Shaping a minibinder for an archaeal Mrr domain

The surface this binder covers combines hydrophobic side chains from strands and a helix with loops rich in arginine, lysine and small residues. It belongs to an archaeal type IV restriction endonuclease Mrr domain-containing protein, and the binder is a helical miniprotein of 87 residues.

The target sequence: MSNYEAGRRLEYRVRDLFRRQGFLVIRAAQSKPIDLVCIRRGRAFLIECKAGRSWLGKDRKRELLGFAEQAGAPVILARRRRRTVELTNLADGQSLDPKNLLSTMPL

The starting binder: DELEAKVKDARKQRNNYMPLEEFIKAYKKMLKAAKFVLKYFEKELKKKEEAGSDDPEEKKNIKEIKKTIADLREAIKATEKILKKAQ

Structure prediction before any mutation:
């Protein structure tokens, strides 16, 4: 399976995870500046999906944090795990519970 | 152990409480974020349309950007309706 295909599969999985919990999920064209925008009940999450095992590069992390600041919404790094997806707020490293996204309040 | 569970339950219920003012503020923040992303893609669309490429791949990219913009506008409109009803 190519890295491109693995990345797309992760995006679909994250999209479905948020949709099942009532979020409107908008896919960013050409994955710029981020992969997904998820919106529900006064919450907005900007989602970057990274399927590979490598670290998110420092330049990319800085770019994403800058975008989060300008948008006024958190950027969530989504990584593939065995049976689920790991969701981490990029700014502070806090985990979001993928089974209960609505219990997480934006700061 | 039973008492601890009851205390945890009460804290959970209190943490789910959101006054109307906090609800309105959260929706305004969400709306601001969605509008920022919309303006980003409107800029991208304008740049690509001004380039005027006949490349089929570029035409496909423009179509995808237009869909993203339409989805964002719909989400913003729905959010504005909710916000007006709350105010």
């Amino acid at each position: 399976m190519s890295n491109y295909e693995a990345g797309r599969r992760l995006e679909y999985r994250v999209r479905d995870l948020f949709r099942r919990q009532g979020f409107l999920v908008i896919r960013a064209a050409q994955s710029k500046p981020i992969d997904l925008v998820c919106i529900r009940r006064g919450r907005a999450f900007l989602i970057e999906c990274k399927a590979g095992r490598s670290w998110l590069g420092k330049d990319r992390k800085r770019e994403l944090l800058g975008f989060a600041e300008q948008a006024g919404a958190p950027v969530i790094l989504a990584r593939r795990r065995r049976r689920t997806v790991e969701l981490t707020n990029l700014a502070d490293g806090q985990s979001l519970d993928p089974k209960n996204l609505l219990s997480t309040m934006p700061l | 152990d039973e008492l601890e569970a009851k205390v945890k339950d009460a804290r959970k219920q209190r943490n789910n409480y959101m006054p109307l003012e906090e609800f309105i503020k959260a929706y305004k923040k969400m709306l601001k974020a969605a509008k920022f992303v919309l303006k980003y893609f409107e800029k991208e669309l304008k740049k690509k349309e001004e380039a005027g490429s006949d490349d089929p791949e570029e035409k496909k990219n423009i179509k995808e950007i237009k869909k993203t913009i339409a989805d964002l506008r719909e989400a913003i409109k729905a959010t504005e309706k909710i916000l007006k009803k709350a105010q």

Every structure and binding outcome here comes from prediction, not measurement. Each mutant makes one edit to the working design, the best binder so far, and is compared with it.

What does Y27F, in the binder's second helix, do? Predicted affinity decreases. Tyr27 lies against the target's Arg41 and Gly42, and with phenylalanine the binder cannot be placed reliably. Only a hydroxyl is removed, which suggests that the ring's polar tip matters beside this loop.

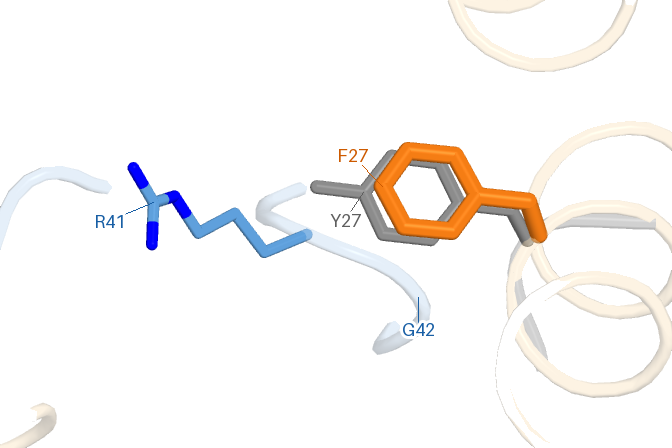
Y27F beside target Arg41 and Gly42, with the old side chain in gray, the new one in orange and target residues in blue. Each close-up shows one of several predicted models, with close polar atoms joined by dashes; the description keeps to bonds found in a majority of the models.

How about K12E, a charge reversal in the first helix? The modelled interaction is about as strong as before. Neither lysine nor glutamate keeps a steady contact with the target in this setting, and the edit is set aside.

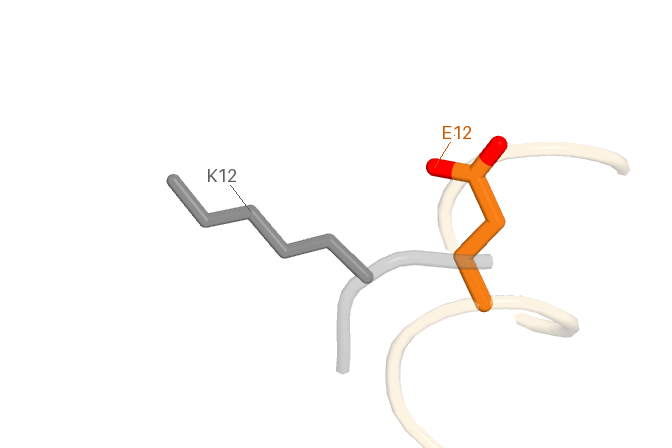
K12E, with the old binder laid onto the new pose and no target residue near enough to draw.

What follows from Y40I in the second helix? The modelled interaction gets weaker. Tyr40 rests against the target's Lys32 and Pro33, while the mutant has no dependable binding pose. A short, branched isoleucine probably cannot replace the broad face that a ring offers to proline.

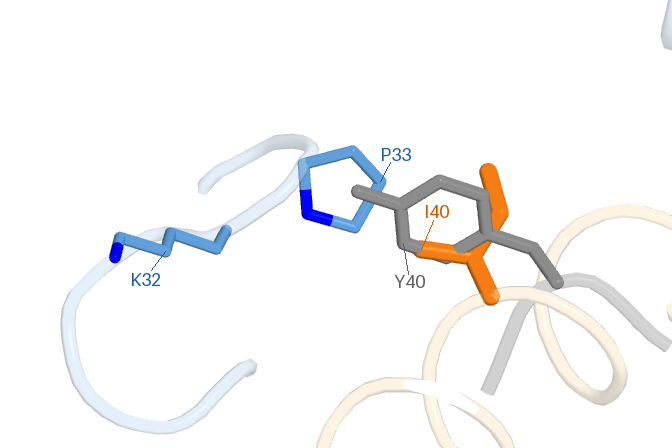
Y40I with target Lys32 and Pro33.

Does K48Y, farther along that helix, make a difference? Predicted affinity is essentially unchanged. Lys48 only grazes the target's Gln30, and tyrosine finds no lasting partner, so this position appears peripheral.

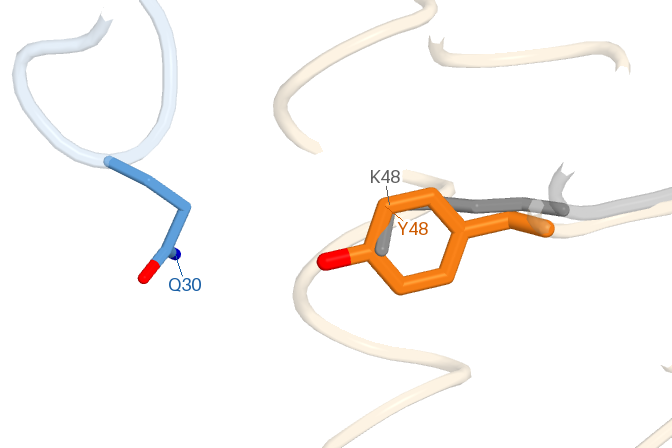
K48Y near target Gln30.

And K29I, earlier in the same helix? It is expected to reduce affinity. Lys29 makes only glancing contact with the target's Gly72, yet the mutant's placement becomes uncertain. So faint a contact does not explain the result.

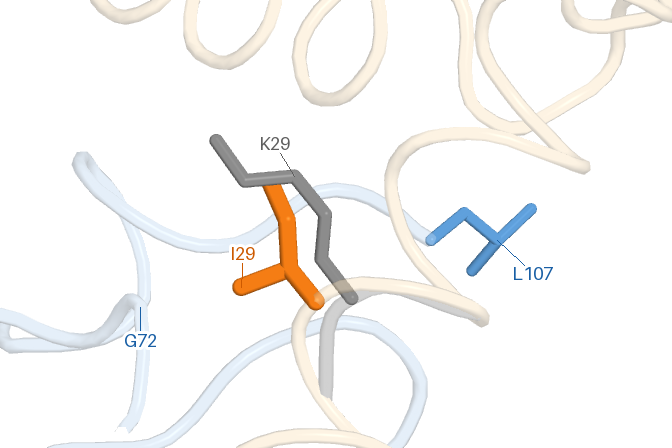
K29I with target Gly72 and Leu107.

How does N61R fare in the third helix? Predicted affinity falls. Asn61 sits against the target's Gln30 and hydrogen-bonds to it, whereas arginine yields no convincing complex. Its length may be a poor fit, and its charge may be unwelcome near a basic loop.

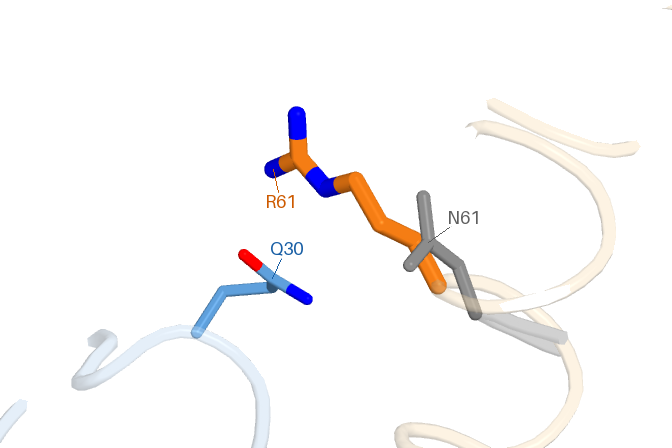
N61R beside target Gln30.

What happens with Y27I, back in the second helix? The modelled interaction weakens. Tyrosine's fit against target Arg41 and Gly42 gives way to an unresolved pose. Since phenylalanine also falls short, hydrophobicity alone seems insufficient here.

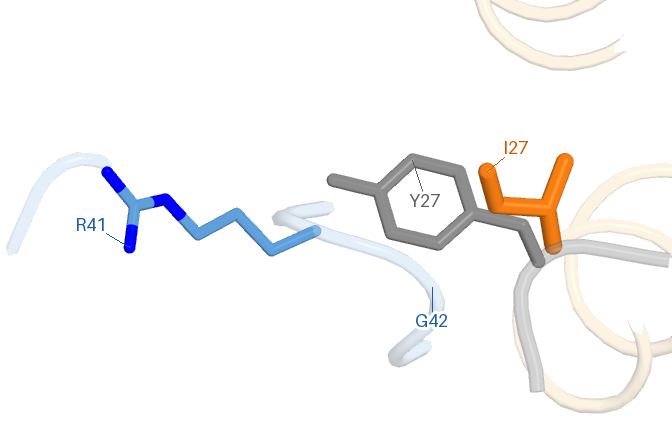
Y27I with target Arg41 and Gly42.

What is the effect of D71K in the third helix? It is expected to reduce affinity. Asp71 touches the target's Ile26, and the lysine mutant has no well-defined docking position. Added positive charge may suit this basic surface poorly, though no salt bridge is there to lose. The starting binder remains the working design.

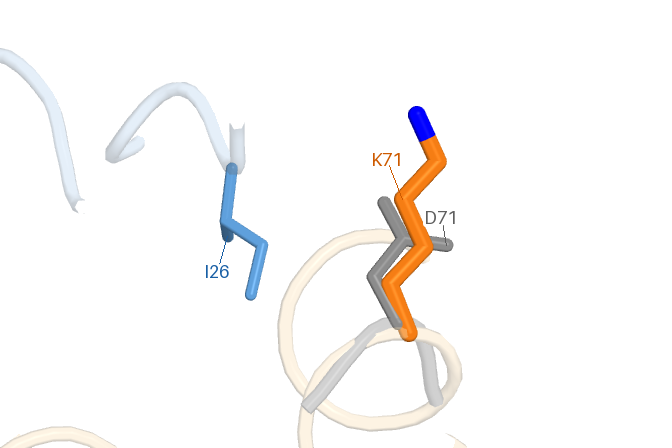
D71K next to target Ile26.

What does Y17E do in the first helix? Predicted affinity increases greatly. Tyr17 has no consistent target partner, but Glu17 forms a salt bridge with the target's Arg41, and binder Gln13 gains a hydrogen bond to that arginine's backbone. Holding both side chain and backbone plausibly anchors the first helix to this loop. This mutant becomes the working design.

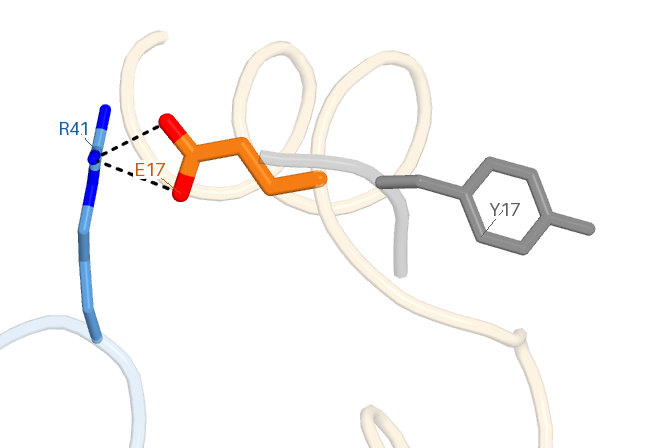
Y17E and target Arg41, with the old binder laid onto the new pose.

How does K12E behave with Glu17 present? The modelled interaction gets stronger, and the edit is kept. Where Lys12 has no steady contact, Glu12 brushes the target's Arg41, and binder Asp9 now settles against that residue too. The same edit is neutral in the starting binder, so its charge probably helps only once this helix is held near the arginine.

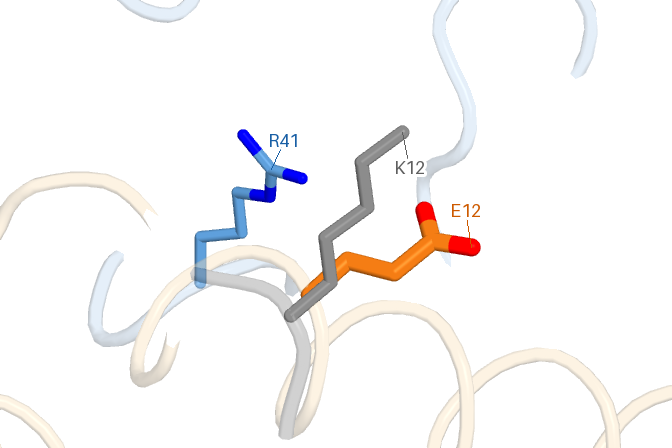
K12E beside target Arg41.

What comes of Y40F in the second helix? Predicted affinity decreases sharply. Both rings contact the target's Lys32, Pro33 and Phe67, but the binder's Glu2 and Leu3 lose touch with target Leu24. The local contacts do not explain the drop, although removing the hydroxyl may shift how the whole binder sits.

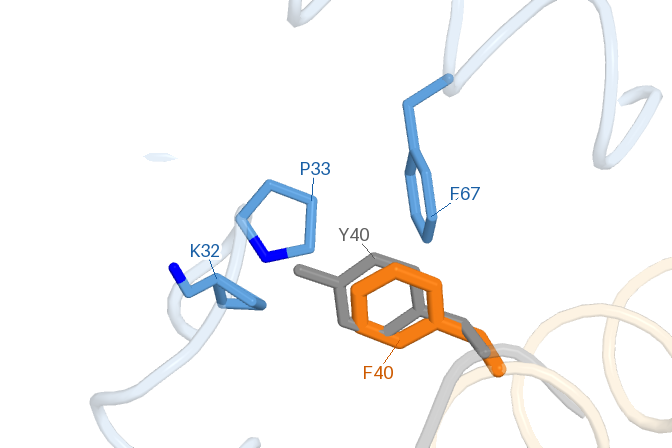
Y40F among target Lys32, Pro33 and Phe67.

What about F36I, one turn away? The modelled interaction gets much weaker. Phe36 covers Phe67, Gln70 and Ala71 on a target helix, and no trustworthy pose emerges with isoleucine. The patch seems to need the reach and flat surface of a ring.

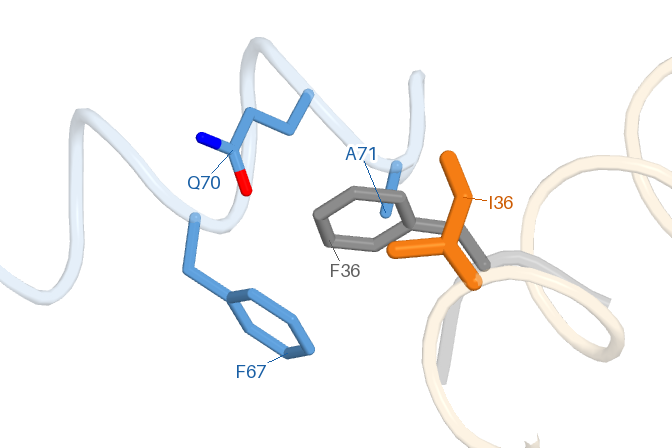
F36I facing target Phe67, Gln70 and Ala71.

How does the third helix take T68Y? The edit is expected to reduce affinity greatly. Thr68 hydrogen-bonds to the backbone of target Arg27 and Ala29, while the mutant cannot be positioned with confidence. Tyrosine also carries a hydroxyl, but probably holds it too far out for such a close approach.

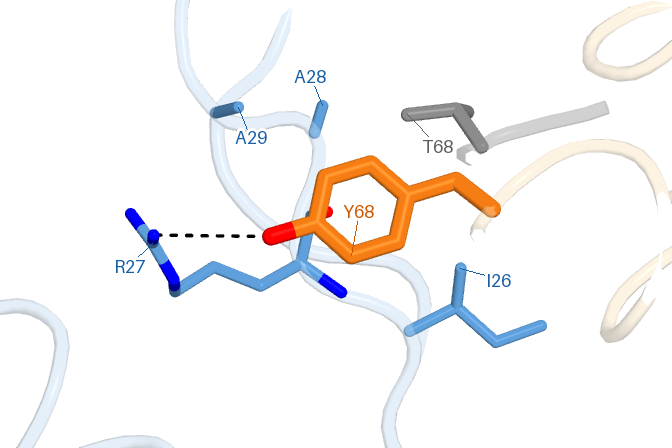
T68Y alongside target Ile26, Arg27, Ala28 and Ala29.

What does Y40I do in the current working design? Predicted affinity drops steeply. Tyr40 here touches target Phe67 as well as Lys32 and Pro33, and isoleucine again leaves the binding geometry unsettled. The first helix's added contacts apparently cannot make up for this tyrosine.

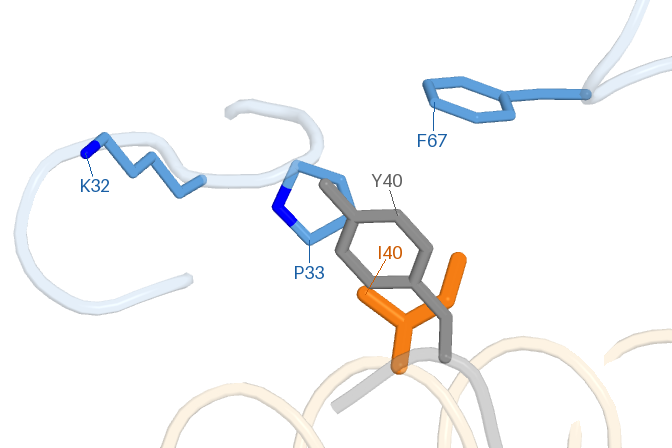
Y40I with target Lys32, Pro33 and Phe67.

Does E2Q, at the start of the first helix, change anything? Predicted affinity holds roughly level, and Glu2 stays. Glutamine gives up the salt bridge to target Arg19 and only skims target Leu24, which binder Leu3 also stops touching. These contacts seem dispensable, which cautions against blaming the Y40F result on the loss at Leu24 alone.

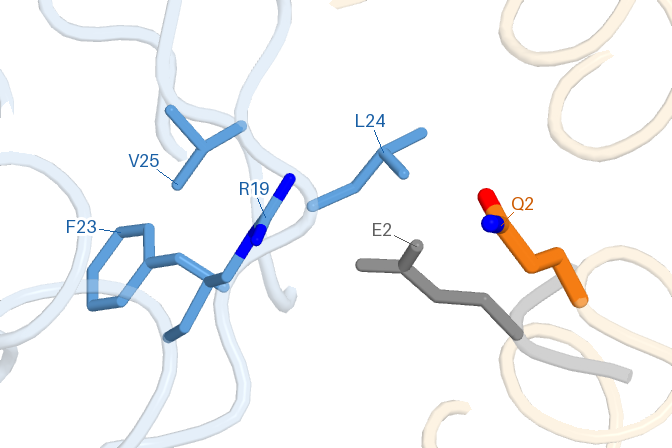
E2Q near target Arg19, Phe23, Leu24 and Val25.

What happens with K6F, a turn along that helix? It is expected to enhance affinity, and it joins the working design. Lys6 hydrogen-bonds to the backbone of target Gly22 and lies against Phe23 and Leu24, whereas Phe6 meets the target's Leu24 and Ile39. Elsewhere, binder Ala33 gains contact with target Ala71, and binder Glu2 leaves Leu24. Covering two hydrophobic strand residues with a ring likely outweighs the lost hydrogen bond.

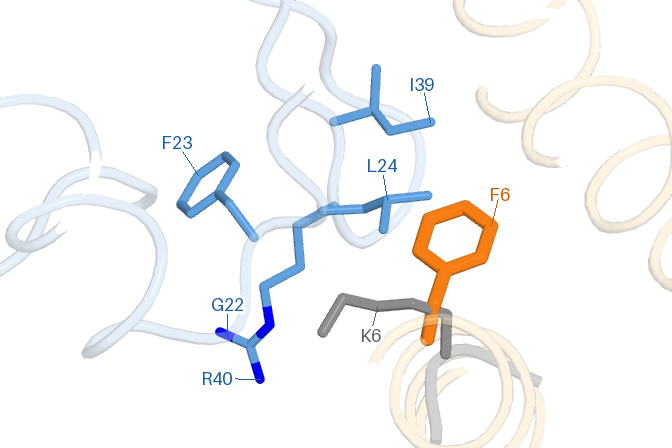
K6F with target Gly22, Phe23, Leu24, Ile39 and Arg40.

And Q13Y, also in the first helix? The modelled interaction stays about the same, so Gln13 is retained. Tyrosine still touches the target's Arg41 but loses glutamine's hydrogen bond to its backbone. Binder Tyr27 gains such a bond, and binder Tyr40 picks up target Lys32, so the changes may cancel.

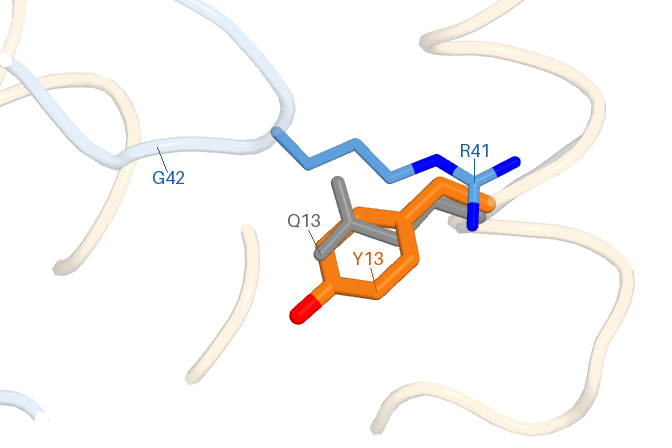
Q13Y beside target Arg41 and Gly42.

The best design overall carries K6F, K12E and Y17E, and its predicted affinity is far above that of the start.

Its sequence: DELEAFVKDAREQRNNEMPLEEFIKAYKKMLKAAKFVLKYFEKELKKKEEAGSDDPEEKKNIKEIKKTIADLREAIKATEKILKKAQ

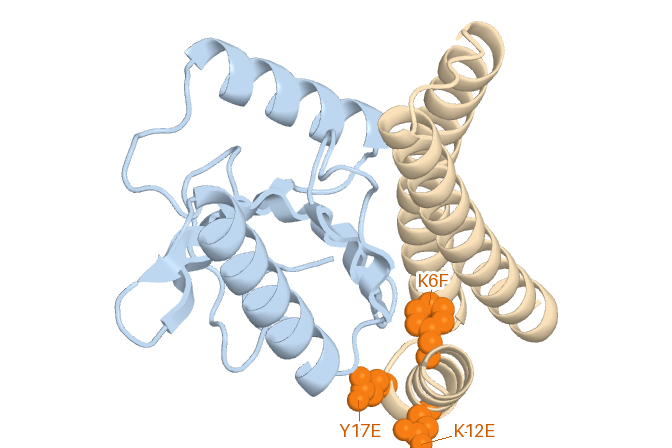
The whole final complex, with the target in pale blue, the binder in pale orange and the side chains from K6F, K12E and Y17E as orange spheres.

What does this target want from a binder? The predictions favor acidic side chains facing its Arg40 and Arg41. Binder Glu17 pairs with Arg41, Asp9 pairs with both, and Glu12 helps once Glu17 is present. They also favor aromatic rings at distinct sites: Phe6 on the target's Leu24 and Ile39, Phe36 on the target helix around Phe67, Tyr40 against target Pro33 and Phe67, and Tyr27 at the Arg41 loop. Along the target's Arg27 to Gln30, the preference is for compact polar residues, namely binder Thr68 and Asn61.

The predictions argue against removing the hydroxyl from binder Tyr27 or Tyr40, putting isoleucine at binder positions 27, 29, 36 or 40, crowding position 68 with a large ring, or placing long positive side chains at 61 and 71. Binder positions 2, 13 and 48 tolerate the edits tried, with no clear change in predicted affinity.